Side-chain replacements in a nanobody against a Neobacillus protein

The target is a DUF2553 domain-containing protein from Neobacillus.

Target sequence: MDYSYEELVRDIKMGHEIEFSYKGKIYGTLNVKEGFGLGENNKEFVFYKNPQELLDNGTINGKKLKDIWDKVEIITIF

Starting nanobody, numbered sequentially like the target: QVQLVESGGGLVQAGGSLRLSCAASGSISGANAMGWYRQAPGKQRELVAAIFSDGTINYADSVKGRFTLSRDNAKNTVYLQMNSLKPEDTAVYYCNVRLGGIYWGQGTQVTVSS

Every structure and every effect on binding described here is a computed prediction, with no measurement behind it.

The first trial pairs G100E with I102Y in the binder's CDR3 loop. With these replacements, the predicted affinity for the target falls sharply. In the starting design, binder Gly100 makes a backbone hydrogen bond with target Phe45, while binder Ile102 rests on target Leu30 and Phe45 and bonds to the backbone of Asn42. The variant has no reliable modelled pose, and either the new charge or the bulky ring could be responsible.

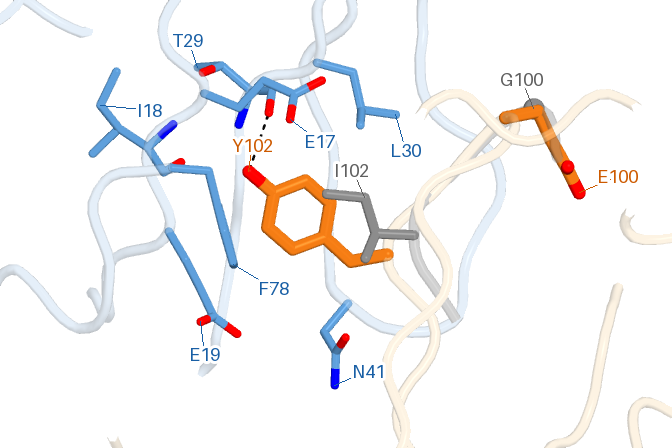
G100E and I102Y, with old side chains in gray, new ones in orange and target residues, including Glu17, Leu30 and Phe78, in blue. Each close-up shows one of several predicted models, with close polar atoms joined by dashes; a bond that most other predictions lack is treated as absent in the text.

The next trial, G101Y with I102H, is predicted to make the binder bind much worse. Binder Gly101 only grazes target Leu30, Lys43 and Phe45, and Ile102 supplies a nonpolar contact beside it. With rings at both positions, the binder cannot be placed with confidence. Crowding is plausible, as is a poor match between polar histidine and a greasy surface.

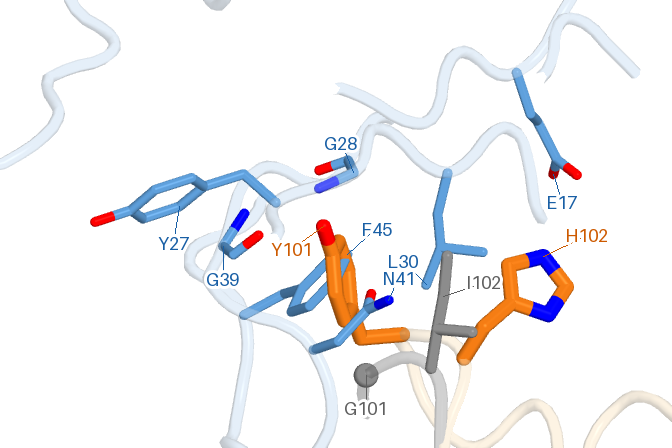
G101Y and I102H, laid onto the earlier pose, with target Leu30, Asn41 and Phe45.

The G101V variant is predicted to engage the target far less strongly than the parent sequence does. The glycine's light contacts might suggest room to fill, yet valine leaves no dependable pose. Glycine fits tight spaces and allows backbone angles that other residues resist, and the loop may need either property here.

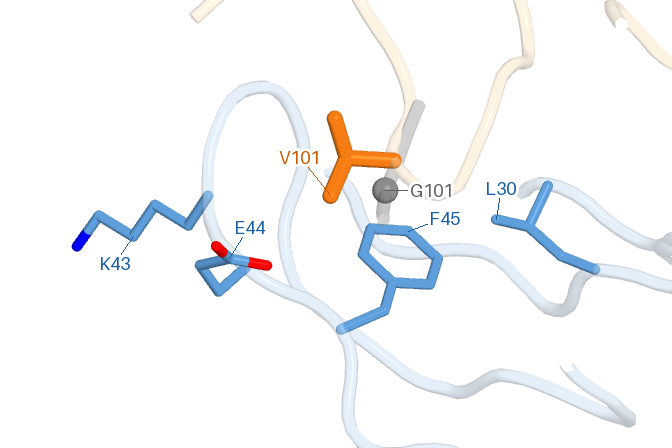
G101V with target Leu30, Lys43, Glu44 and Phe45.

Under Y103R, predicted binding is severely impaired. Binder Tyr103, also in CDR3, lies against Asn42 and Lys43 in a target loop, and with arginine no convincing complex forms. A flat ring can cover the hydrocarbon stem of a lysine, whereas arginine is flexible and brings a like charge.

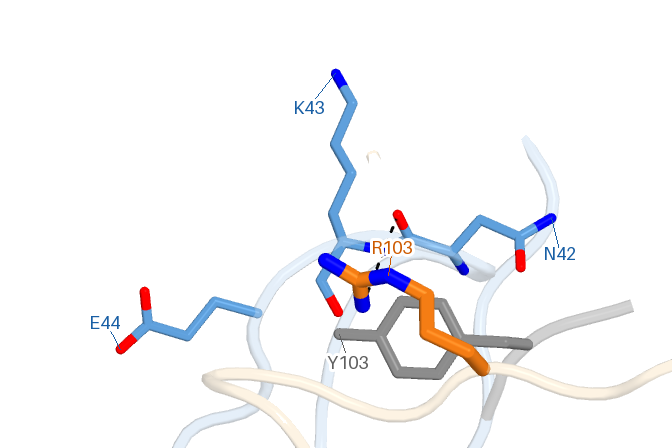
Y103R with target Asn42, Lys43 and Glu44.

The G101F variant shows much poorer predicted binding. Phenylalanine could in principle turn the glycine's glancing contacts with target Leu30 and Phe45 into hydrophobic packing, but its pose is uncertain. Since valine also fares badly, the obstacle is probably more general than the shape of one side chain.

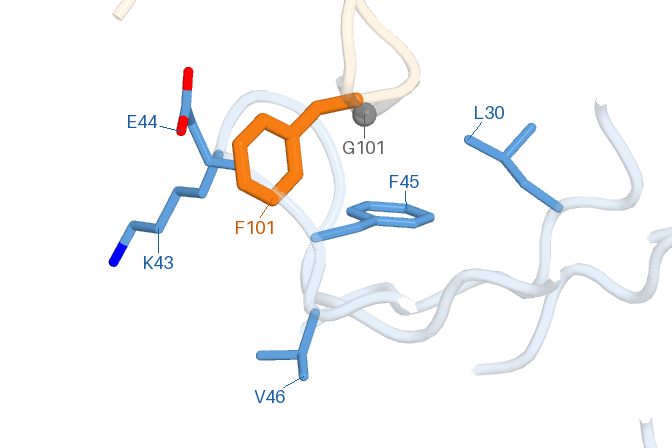
G101F, laid onto the earlier pose, with target Leu30, Lys43 and Phe45.

With Y103P, the computed affinity drops steeply, and no trustworthy pose remains. Proline removes the ring that covers target Asn42 and Lys43. It also constrains the backbone between binder Ile102 and Trp104, both of which hydrogen-bond to target Asn42, so it may disturb its neighbors too.

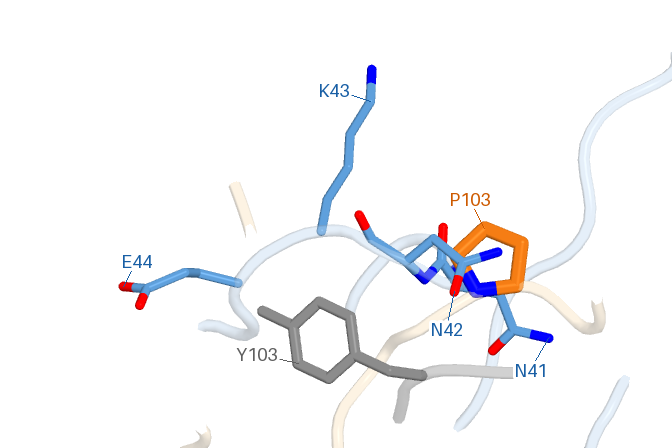
Y103P, laid onto the earlier pose, with target residues Asn41 to Glu44.

Y103N is likewise expected to make the binder bind far worse, again without a settled pose. Asparagine has neither arginine's charge nor proline's rigidity. The simplest inference from all three is that the tyrosine's broad contact with target Asn42 and Lys43 matters in itself.

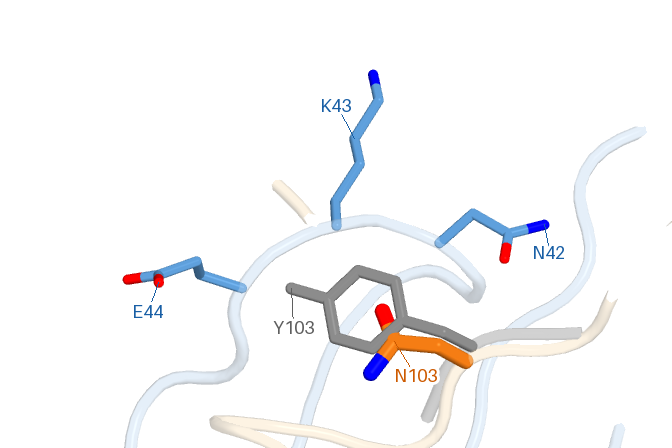
Y103N, laid onto the earlier pose, with target Asn42, Lys43 and Glu44.

The N32V variant, altered in CDR1, engages the target much less strongly than the parent sequence in the prediction. Binder Asn32 touches target Val32 and hydrogen-bonds to target Glu34. A valine side chain cannot make that bond, which may explain why the variant finds no reliable placement.

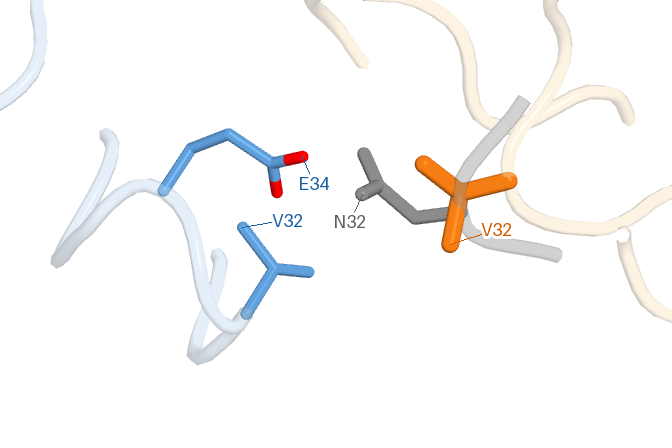
The binder's N32V with target Val32 and Glu34.

Modelled binding under I102P is heavily impaired, and the pose is in doubt. Binder Ile102 uses its side chain against target Leu30 and Phe45 and its backbone against Asn42. Proline has a shorter reach and no backbone amide hydrogen, so it could compromise both roles.

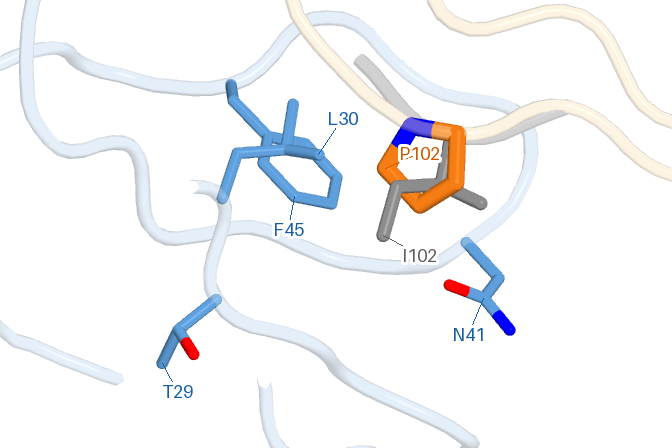
I102P, laid onto the earlier pose, with target Leu30, Asn41 and Phe45.

The G100R variant shows better predicted binding. Binder Arg100 keeps the glycine's backbone bond to target Phe45, adds packing against Glu34, Glu44 and Phe47, and forms a salt bridge with Glu44. A long, positive side chain appears to suit this acidic patch, which might also have disfavored the earlier glutamate. Elsewhere, binder Asn32 switches its hydrogen bond from target Glu34 to Glu17, and binder Asn96 and Arg98 come to rest on target Phe78. This variant becomes the parent sequence.

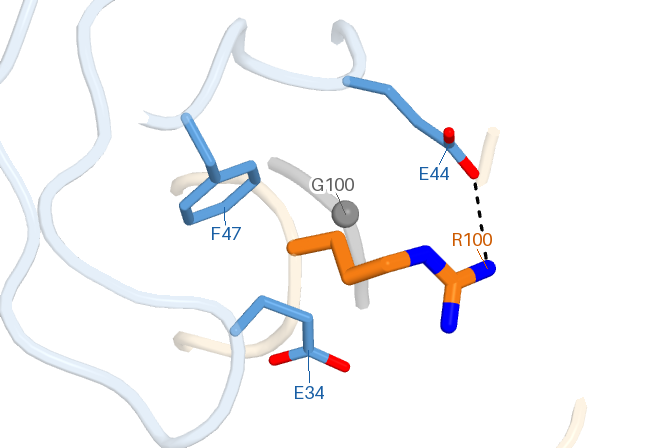
G100R with target Glu34, Glu44 and Phe47.

With G101I and Y103T together, predicted affinity falls far below that of the new parent sequence. No credible pose takes over from the contacts of binder Gly101 and Tyr103 around target Lys43. The effects cannot be separated, though both positions have already proved sensitive on their own.

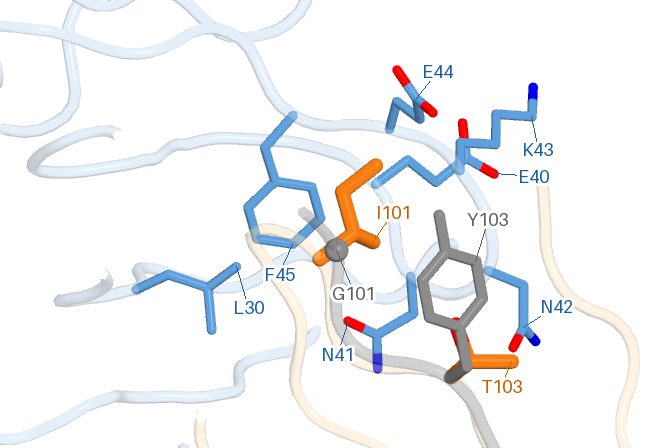
G101I and Y103T, laid onto the earlier pose, with target Leu30, Asn42, Lys43 and Phe45.

A trial of L99S with I102L, both in CDR3, is predicted to make the binder bind better. Binder Leu99 only brushes target Leu30 and Val32, and serine brushes these and Phe47. In the parent sequence, binder Ile102 now contacts target Gly28, Leu30, Asn41, Phe45 and Phe78. Leucine keeps all but Gly28, along with the backbone bond to Asn42. These small differences do not explain the gain, and neither replacement can be credited alone. Both are carried forward.

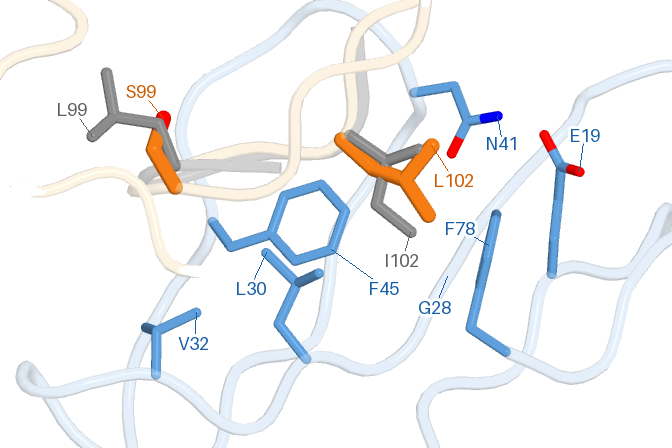
L99S and I102L with target Leu30, Val32, Phe45 and Phe78.

The N32H variant is predicted to engage the target about as strongly as the parent sequence does. At this stage, binder Asn32 hydrogen-bonds to the backbone of target Asn31. Histidine bonds to target Glu17 instead and keeps the contact with target Val32. Trading one polar link for another seems to be an even exchange, and the parent sequence keeps its asparagine.

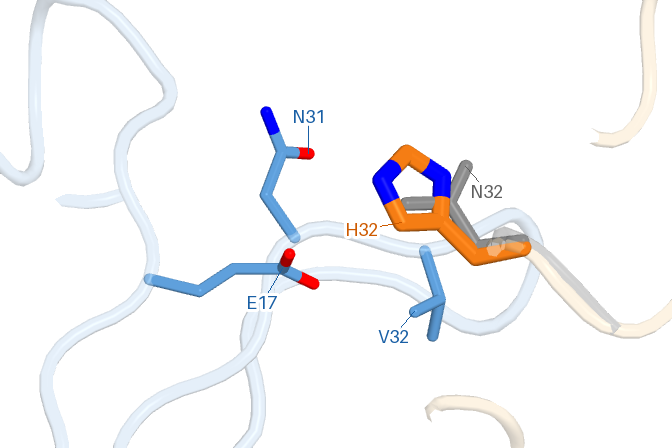
N32H with target Glu17, Asn31 and Val32.

Under N96I, computed binding is greatly impaired. Binder Asn96, at the base of CDR3, sits against target Phe78. Isoleucine might seem a natural partner for that ring, but it makes no consistent contact with the target. Binder Leu102 also loses target Leu30 and binder Trp104 loses target Phe78, although Arg100 gains packing on target Glu44. These scattered changes suggest that the asparagine helps position the loop.

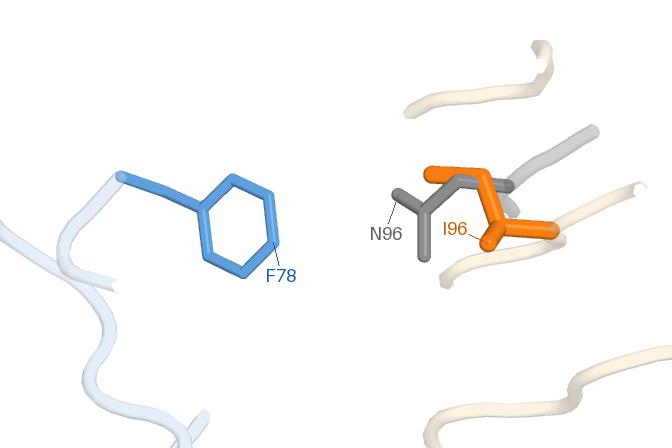
N96I with target Phe78.

The variant carrying N32A and L102V shows far poorer predicted binding. Binder Ala32 still touches target Val32 but has no hydrogen bond to Asn31. The shorter Val102 retains target Leu30, Phe45 and the backbone bond to Asn42, but no longer reaches Asn41 or Phe78. Added packing of binder Arg100 on target Glu44 does not compensate. Either the missing bond or the shortened reach could account for the decline.

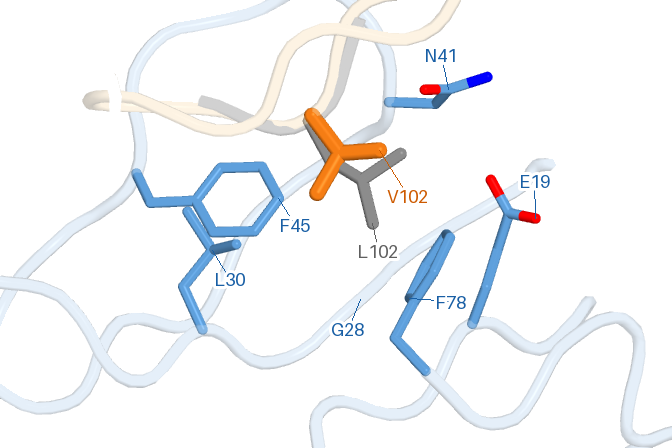
L102V, one of this trial's two replacements, with target Leu30, Asn41, Phe45 and Phe78.

With N32R, the predicted affinity rises. Like asparagine, binder Arg32 touches target Val32 and bonds to the backbone of Asn31. It also reaches the backbone of target Gly15, lies along Glu17 and forms a salt bridge with it. Arginine's length and charged tip probably let it serve the backbone and the acid at once, where asparagine and histidine each serve one. N32R joins the parent sequence.

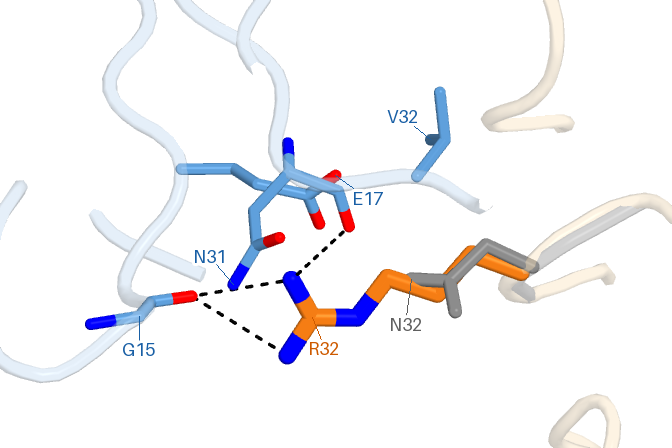
N32R with target Gly15, Glu17, Asn31 and Val32.

R32L is predicted to make the binder bind much worse. Leucine keeps only the contact with target Val32, giving up the salt bridge to Glu17 and the bonds to Gly15 and Asn31. Binder Leu102 also slips off target Leu30. Together with the valine and alanine trials, this suggests that nonpolar contact is not enough at position 32.

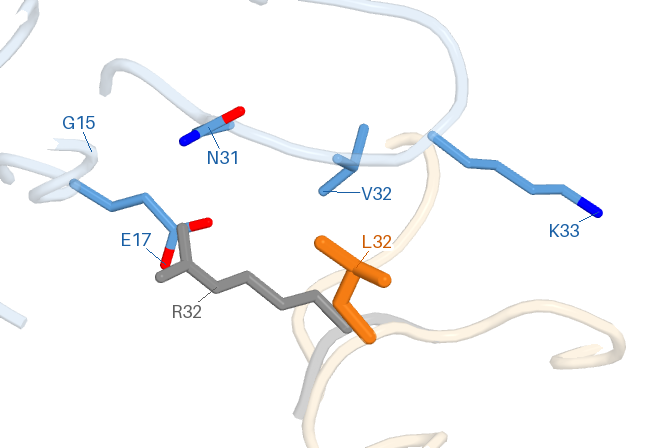
R32L with target Gly15, Glu17, Asn31 and Val32.

The variant combining R32N and R100L is expected to engage the target less strongly than the parent sequence does. Binder Asn32 retains target Asn31 and Val32 but loses Gly15 and Glu17. Binder Leu100 preserves the packing on target Glu34, Glu44 and Phe47 and the backbone bond to Phe45, but not the salt bridges that Arg100 now makes with both glutamates. Undoing N32R could by itself explain the decline, so the value of the charge at position 100 remains unresolved.

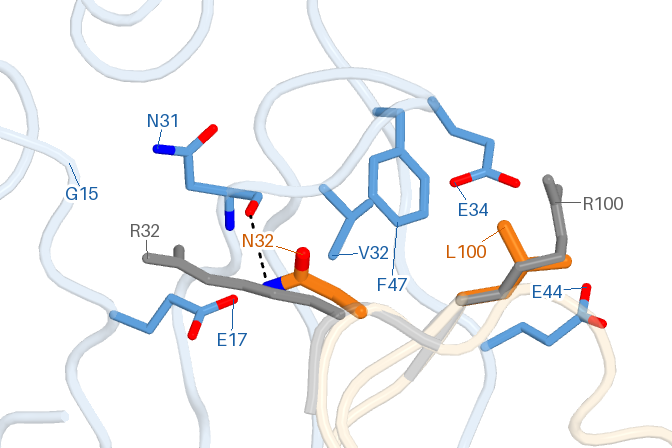
R32N and R100L with target Glu17, Asn31, Glu34, Glu44 and Phe47.

The best design overall carries N32R, L99S, G100R and I102L. It is predicted to bind far better than the starting nanobody, and its interface is modelled with confidence.

Final sequence: QVQLVESGGGLVQAGGSLRLSCAASGSISGARAMGWYRQAPGKQRELVAAIFSDGTINYADSVKGRFTLSRDNAKNTVYLQMNSLKPEDTAVYYCNVRSRGLYWGQGTQVTVSS

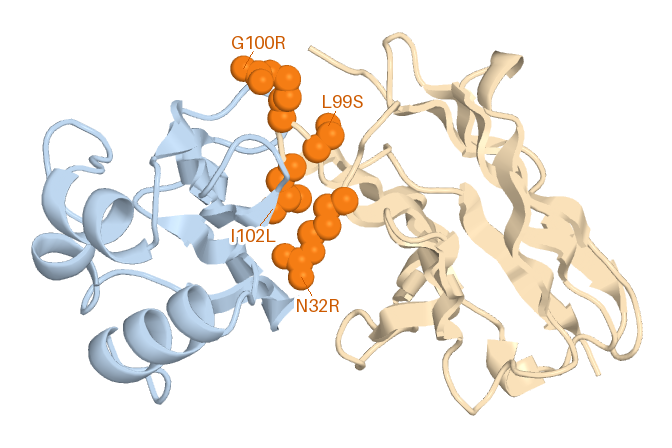
The whole final complex, with the target in pale blue, the binder in pale orange and the side chains that differ from the start as orange spheres.

For this target, the predictions favor positive side chains facing its glutamates, around a nonpolar center. Binder Arg32 and Arg98 pair with target Glu17, binder Arg100 with target Glu34 and Glu44, and the binder's framework Arg45 with target Glu19. At the center, binder position 102 is best served by an aliphatic residue long enough to span target Leu30, Phe45 and Phe78, with leucine there accompanied by Ser99. Binder Tyr37, Asn96, Arg98 and Trp104 also gather around target Phe78. Backbone bonds from binder positions 100 and 102 to target Phe45 and Asn42 hold CDR3 in place, and binder Tyr103 covers target Asn42 and Lys43.

The predictions also favor keeping the binder's Gly101, Tyr103 and Asn96. They argue against nonpolar side chains at position 32, added bulk at 101 and proline at 102 or 103. Rings or a shorter side chain at 102 and an acid at 100 also look unpromising, though each appears only alongside another replacement.